# Tuning a nanobody against a putative Se/S carrier protein

Our target is a putative Se/S carrier protein-like domain-containing protein from Chloroflexota, possibly just one domain of it.

Target sequence: MKEFVLLVYTSSHAIGIEKKLKNLGVPCKLSSIPRNLSSDCGICVRFDEIGLKTVEDLVKTLPFDIQEIVALES

The site spans a helix carrying target residues Leu52, Lys53, Glu56 and Lys60, strands carrying Phe4 and Gln67 through Ala71, and nearby loops.

Starting nanobody: QVQLQESGGGLVQAGGSLTLSCAVSGLTSNILTLGWFRQAPGKEREFVAAIVWLTGSTYYTDSVKGRFTISRDNAKNTVFLQMNSLKPEDTAVYYCAASKYLVQRTLGDESKYDYWGQGTQVTVSS

Backbone model:
Amino acid sequence: MKEFVLLVYTSSHAIGIEKKLKNLGVPCKLSSIPRNLSSDCGICVRFDEIGLKTVEDLVKTLPFDIQEIVALES
Amino acid sequence: QVQLQESGGGLVQAGGSLTLSCAVSGLTSNILTLGWFRQAPGKEREFVAAIVWLTGSTYYTDSVKGRFTISRDNAKNTVFLQMNSLKPEDTAVYYCAASKYLVQRTLGDESKYDYWGQGTQVTVSS
Repeated sequence: MKEFVLLVYTSSHAIGIEKKLKNLGVPCKLSSIPRNLSSDCGICVRFDEIGLKTVEDLVKTLPFDIQEIVALES
Repeated sequence: QVQLQESGGGLVQAGGSLTLSCAVSGLTSNILTLGWFRQAPGKEREFVAAIVWLTGSTYYTDSVKGRFTISRDNAKNTVFLQMNSLKPEDTAVYYCAASKYLVQRTLGDESKYDYWGQGTQVTVSS
């Protein structure tokens, strides 16, 4: 199953996004930034391919900007 | 490695249509987004359209909305750009590009695209 991280500018953004995704029934968790990536914030939201469309749609509705959505290397 | 090869460029009259193709080989990696950029004579390269290959979501620059359609052939690892109602200002070299990012916020940021084709010329005469 392919996995992704949503990178954010602040930790409060990551926490809020995780909460919204969990309320929508999307399996996700807060995680440290994968070693081969960099971010303005030390945590990200990790999720899998099943959640990708829901995450994509959620990001469009947020009142703040996210940094990136990135596929993880296997 | 990922290799991209554009085809389908040519000369067409204003109001006409043209379909570009981008054949993608070696796509066993983390590629999330395939897109089209264009560069007109004397101008900077600009974003045209993108598709997220896993979700099918599409994105377009404002000047092409309603006229251009990006799509993917599920069986052939090929991305298409259907260009309708072509205008002289659409004249450019069109490049296919691939990114490991879902580039929704950075659609025009060329540094997010890891792989590029060599380009195909589209010329729209008046």

Numbering runs sequentially along each chain, without an antibody scheme. Every structure and outcome here is a computed prediction, untested by experiment. Each round mutates the working design, our best nanobody so far, and is compared with it.

## Round 1: Leu54Pro/Arg105Glu

In the nanobody's CDR2, Leu54 rests against target Phe4, Glu49 and Leu52. In CDR3, Arg105 forms a salt bridge with target Asp65. The variant ranks lower and has no reliable binding pose. Proline may strain the loop, or glutamate may repel Asp65.

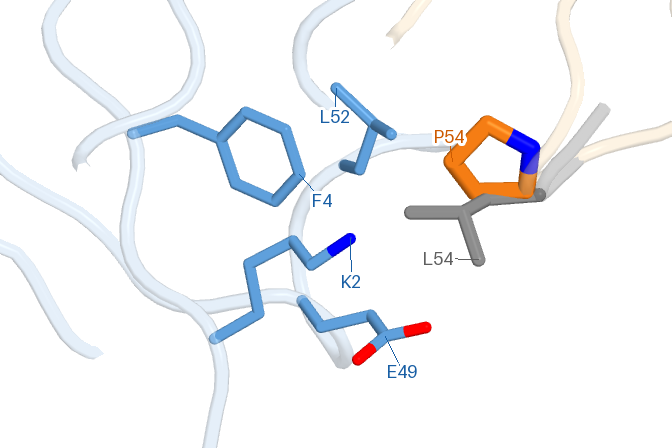
Leu54Pro near target Lys2, Phe4, Glu49 and Leu52, with the old side chain gray, the new orange and the target blue. These views use one predicted model apiece and draw its polar contacts as dashes; the text goes by what most predictions agree on, which may be fewer bonds.

## Round 2: Tyr59Leu/Arg105Met

Tyr59, in CDR2, hydrogen-bonds to target Glu56 and leans on Lys60, while Arg105 pairs with Asp65. Replacing both is predicted to be damaging, and the pose becomes uncertain. Neither hydrophobic replacement can make those polar bonds, so either could be responsible.

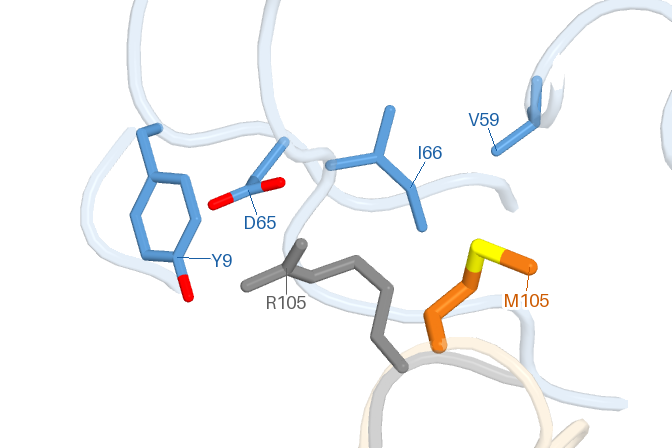
Arg105Met near target Val59, Asp65 and Ile66.

## Round 3: Leu107Phe

Leu107, in CDR3, has no stable contact with the target. Phenylalanine is predicted to be tolerated. It also stays off the target, and a few contacts shift elsewhere with no net gain. We keep the starting design.

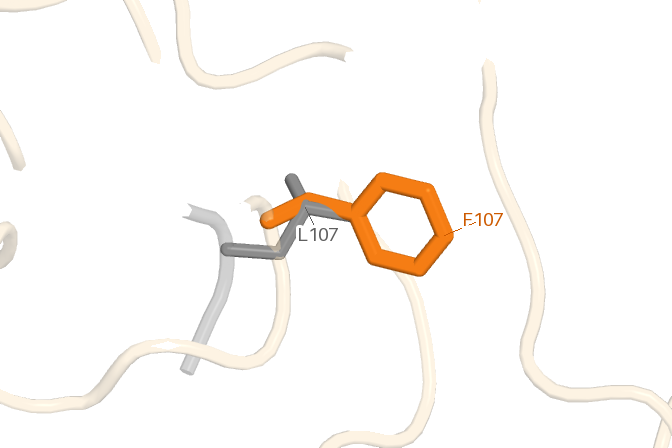
Leu107Phe, with no target residue close enough to draw.

## Round 4: Lys100Glu/Arg105Tyr

Lys100, in CDR3, grazes target Ile69, Val70 and Ala71, and Arg105 bridges to Asp65. This pair ranks lower, without a dependable pose. Losing two positive charges near an acidic stretch may hurt, although Arg105 has never been changed alone.

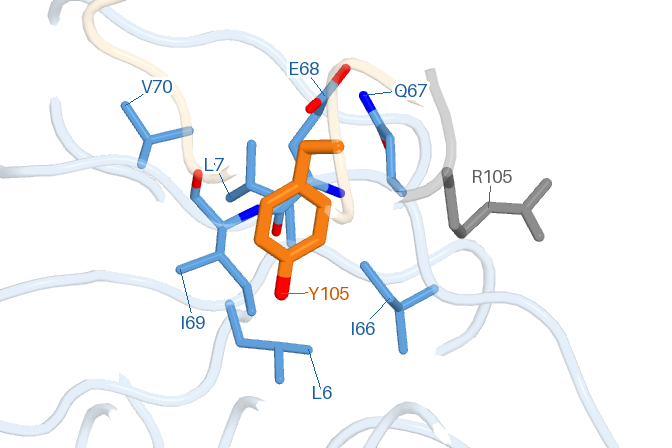
Arg105Tyr laid onto the earlier design's pose, near target Ile66 through Val70.

## Round 5: Asn30Ser/Val103Ser

Asn30, in CDR1, lies against target Glu73, while Val103, in CDR3, makes no lasting contact. The two serines are predicted to be strongly advantageous and enter the working design.

Ser30 keeps the Glu73 contact, Ser103 brushes Gln67 and Glu68, and the nanobody's Val52 and Thr55 now press against Glu56. Small polar side chains may let the loops settle better, but we cannot divide the credit.

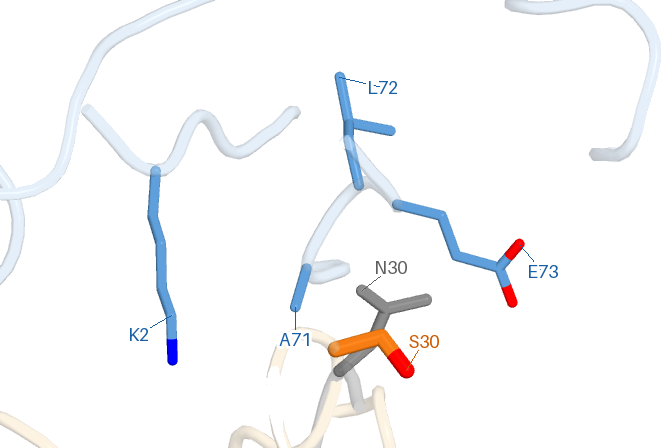
Asn30Ser near target Lys2, Ala71, Leu72 and Glu73.

## Round 6: Leu54Asp

Leu54 now touches target Lys2, Phe4 and Leu52. Aspartate ranks higher, and we carry it forward. It gives up the hydrophobic contacts but forms a salt bridge with Lys2. That pairing apparently outweighs both the lost packing and the nearby negative charge of target Glu49.

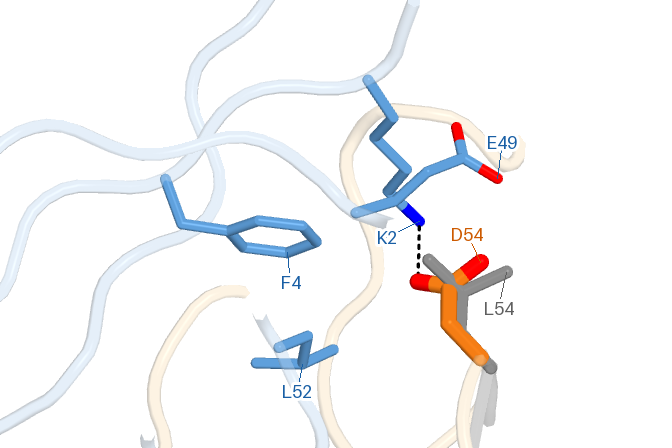
Leu54Asp near target Lys2, Phe4, Glu49 and Leu52.

## Round 7: Val52Thr/Lys100Thr

Val52, in CDR2, sits against target Glu56. Lys100 lies on Val70 and makes a backbone hydrogen bond with Ala71. The threonines rank far lower.

The backbone bond survives, but both side chains lose packing and the pose shifts. The nanobody's Asp54 loses Lys2 and approaches the like-charged Glu56. The original packing probably helps hold the nanobody in register.

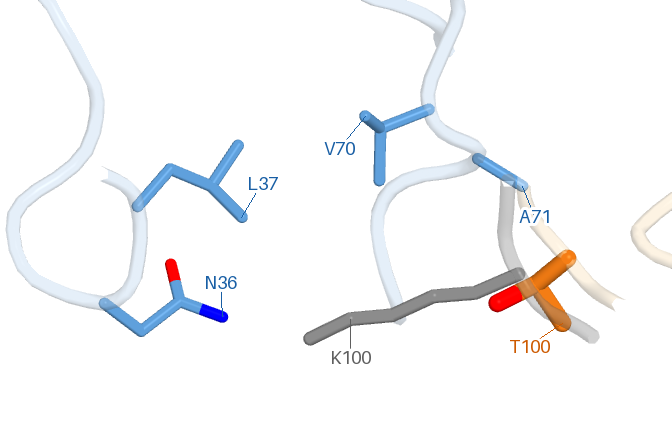
Lys100Thr near target Asn36, Leu37, Val70 and Ala71.

## Round 8: Leu32Trp/Val52Asn

Leu32, in CDR1, nestles against target Phe4, Leu52 and Ile69, and Val52 meets Glu56. These mutations are predicted to be severely damaging, and no convincing pose emerges. Tryptophan may be too large for that hydrophobic patch, or position 52 may need to stay nonpolar.

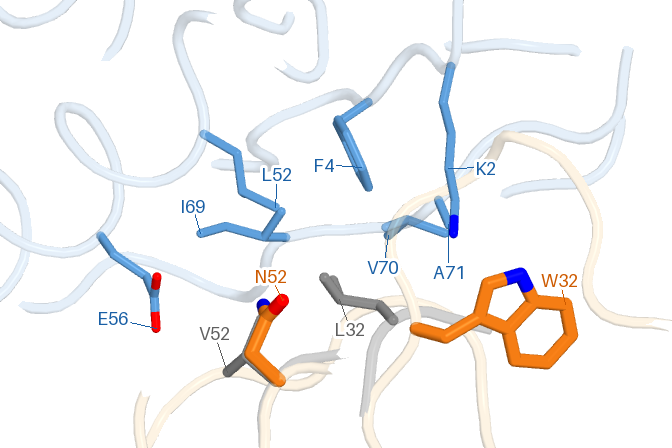
Leu32Trp/Val52Asn laid onto the earlier design's pose, near target Phe4, Leu52, Glu56 and Ile69.

## Round 9: Lys112Arg

Lys112, in CDR3, forms a salt bridge with target Glu68. With arginine, the ranking is essentially unchanged. The bridge persists, suggesting that either positive side chain can serve. The working design keeps lysine.

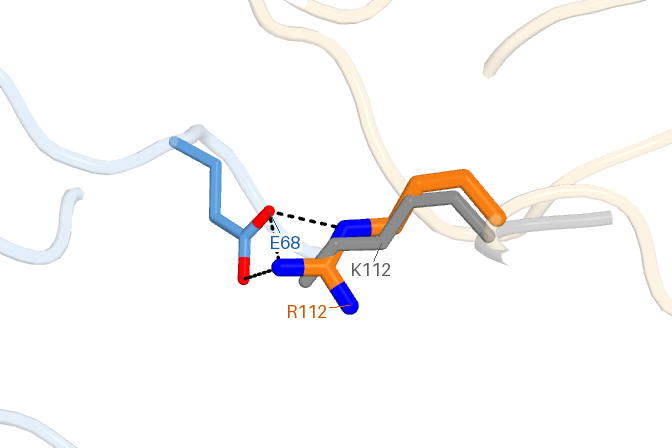
Lys112Arg beside target Glu68.

## Round 10: Thr55Val/Gln104Tyr

Thr55, in CDR2, touches target Leu52 and Lys53 and hydrogen-bonds to Glu56. Gln104, in CDR3, rests on Lys60. The pair is predicted to be tolerated, but is not adopted.

Valine loses the Glu56 bond, while tyrosine makes its own and also contacts Val59 and Ile66. The gains and losses may simply cancel.

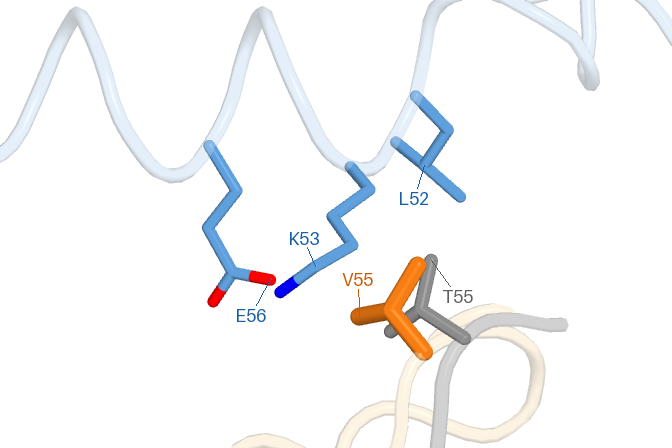
Thr55Val near target Leu52, Lys53 and Glu56.

## Round 11: Asp54Ile/Lys100Glu

Asp54 pairs with target Lys2, and Lys100 lies along Val70 and Ala71. The ranking falls sharply, and the pose is unresolved. Isoleucine cannot form the salt bridge, and Glu100 again brings negative charge toward an acidic region. Both may contribute.

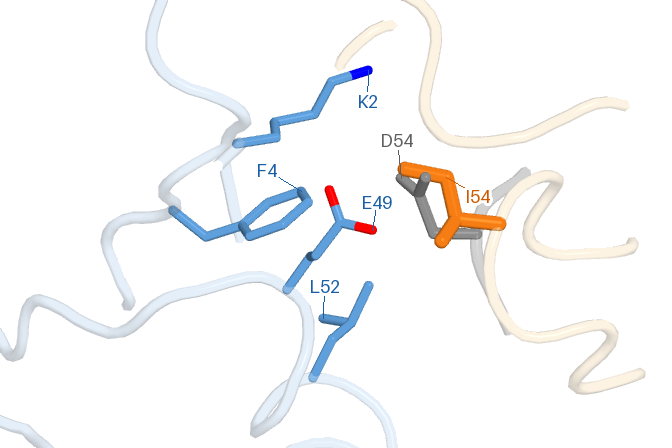
Asp54Ile near target Lys2, Phe4, Glu49 and Leu52.

## Round 12: Leu107Phe

Leu107 still makes no stable target contact. This time the mutation ranks far lower. Phenylalanine stays off the target, and the contacts do not explain the drop. A mutation tolerated in one design need not be tolerated in its descendant.

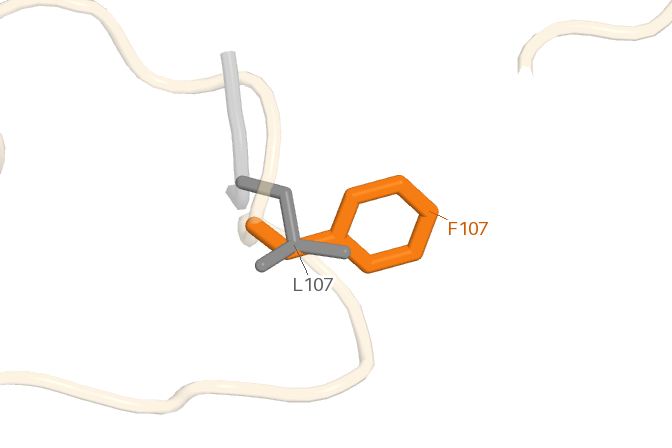
Leu107Phe, with no target residue in drawing range.

## Round 13: Lys112Arg/Tyr113Ile

Lys112 bridges to target Glu68, while its CDR3 neighbor Tyr113 has no persistent contact. Together the mutations are predicted to be advantageous, and both join the working design.

Arginine keeps the bridge and now also lies against Glu68, while isoleucine stays off the target. Since arginine alone was neutral, the gain seems to require Ile113, perhaps through its effect on loop shape.

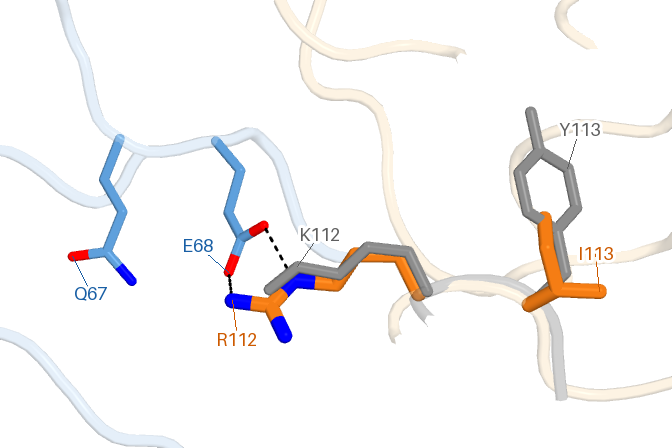
Lys112Arg/Tyr113Ile near target Gln67 and Glu68.

## Round 14: Ser29Thr/Ser57Ala

Ser29, in CDR1, touches target Lys2 and hydrogen-bonds to Ser74. Ser57, in CDR2, hydrogen-bonds to Lys53 and Glu56. The variant ranks lower.

Threonine preserves its contacts, but alanine loses both bonds, and the nanobody's Tyr59 and Leu102 also let go of Glu56. The missing hydroxyl at position 57 is the likelier cause.

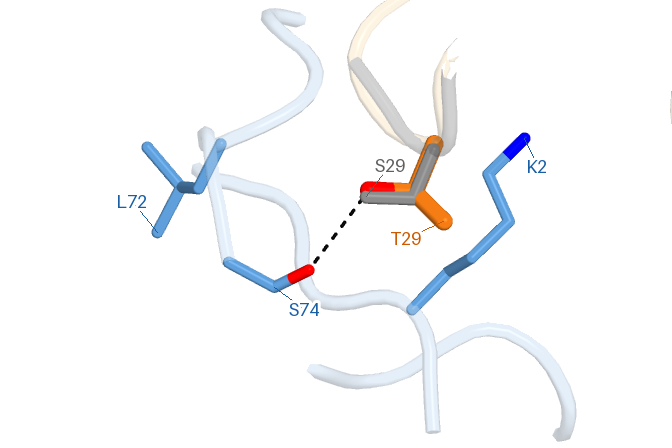
Ser29Thr near target Lys2, Leu72 and Ser74.

## Round 15: Ser57Leu/Gln104Lys

Ser57 bonds to target Lys53 and Glu56, while Gln104 bonds to the Glu56 backbone and touches Lys60. The change is predicted to be very damaging, leaving no trustworthy pose. Leucine puts bulk where a hydroxyl fitted, and lysine may repel Lys60.

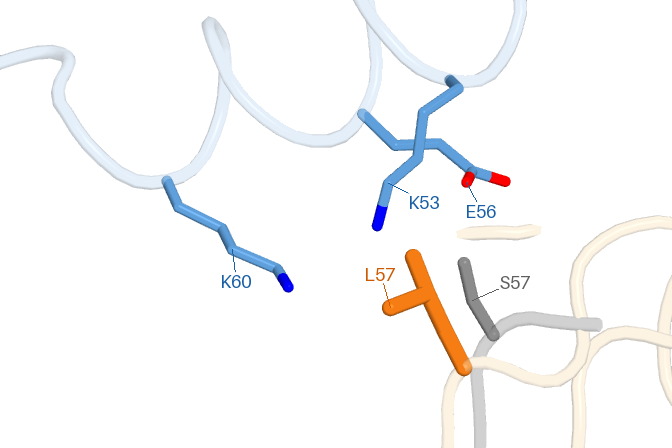
Ser57Leu near target Lys53, Glu56 and Lys60.

## Round 16: Arg112Leu

Arg112 lies against target Glu68 and forms a salt bridge with it. Leucine ranks far lower and scarcely reaches the glutamate. With lysine and arginine both serving here, this single mutation points to a need for a long, positive side chain.

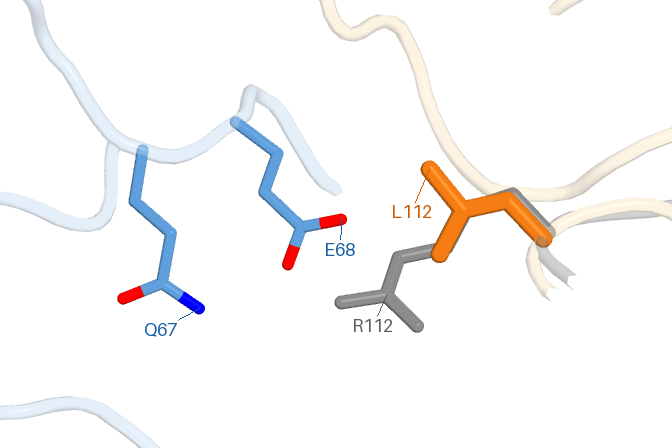
Arg112Leu near target Gln67 and Glu68.

## Round 17: Thr55Ser/Leu102Tyr

Thr55 contacts target Leu52, Lys53 and Glu56. Leu102, in CDR3, sits against Glu56 and Ile69 and shares a backbone hydrogen bond with Ile69. The pair is predicted to be heavily damaging.

Both replacements keep those contacts, yet the nanobody's Lys100, Ser103 and Arg112 each lose one along the target strand. The larger tyrosine may displace CDR3, though serine could also contribute.

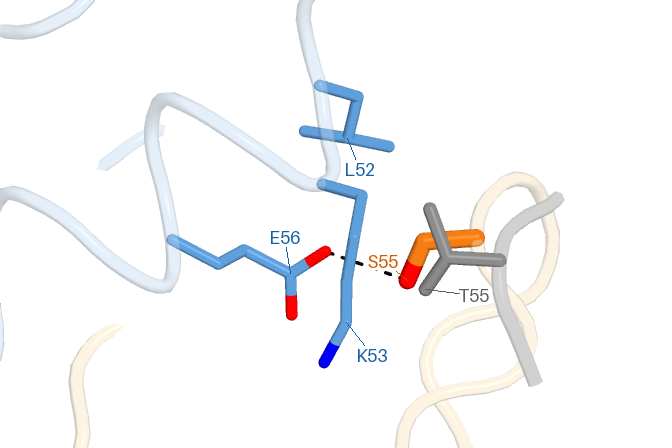
Thr55Ser near target Leu52, Lys53 and Glu56.

## Round 18: Ser30Asn/Leu102Val

Ser30 touches target Glu73, and Leu102 lies between Glu56 and Ile69. This variant ranks far lower, with no settled pose. Valine may be too short to fill leucine's place, and restoring asparagine may undo part of the earlier gain.

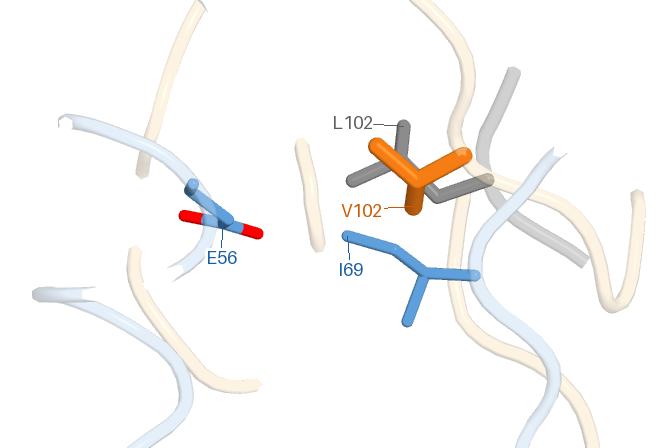
Leu102Val near target Glu56 and Ile69.

## The resulting design

The best design is the one from round 13, carrying Asn30Ser/Leu54Asp/Val103Ser/Lys112Arg/Tyr113Ile. It ranks far higher than the start, and its interface is predicted with confidence.

Final nanobody: QVQLQESGGGLVQAGGSLTLSCAVSGLTSSILTLGWFRQAPGKEREFVAAIVWDTGSTYYTDSVKGRFTISRDNAKNTVFLQMNSLKPEDTAVYYCAASKYLSQRTLGDESRIDYWGQGTQVTVSS

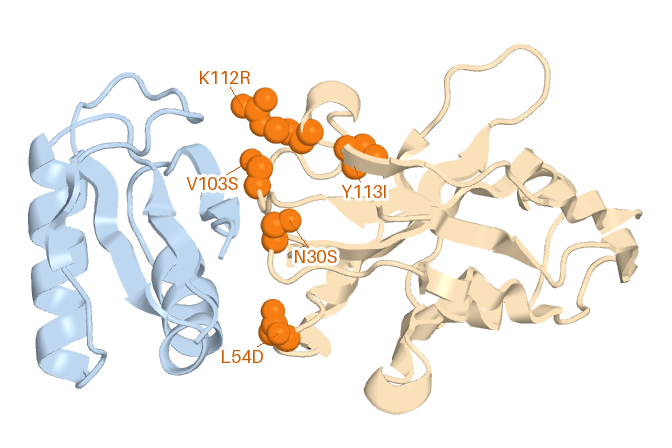
The whole final complex, with the target pale blue, the nanobody pale orange and side chains that differ from the start as orange spheres.

## What this target wants

The predictions favor complementary charges around the site. The clearest cases are nanobody Asp54 facing target Lys2 and a positive residue at 112 facing Glu68. Arg105 opposite Asp65 also seems worth keeping, though the evidence comes only from paired mutations.

Along the target helix, they favor hydrogen bonding to Glu56, supplied by the nanobody's Thr55, Ser57, Tyr59 and Gln104, with Val52 packed alongside. Along the strands, they favor medium-sized hydrophobic side chains, Leu32 and Leu102, against target Ile69. The nanobody's Lys100 and Tyr101 cover Val70, and backbone bonds from positions 100 and 102 secure CDR3. Serines at 30 and 103 are favored as a pair, as is Ile113 with Arg112.

The predictions argue against removing the salt bridges, and more tentatively against an acid at 100, losing the hydroxyl at 57, or resizing the leucines at 32 and 102. Even positions off the interface, such as 107, need rechecking whenever the rest of the nanobody changes.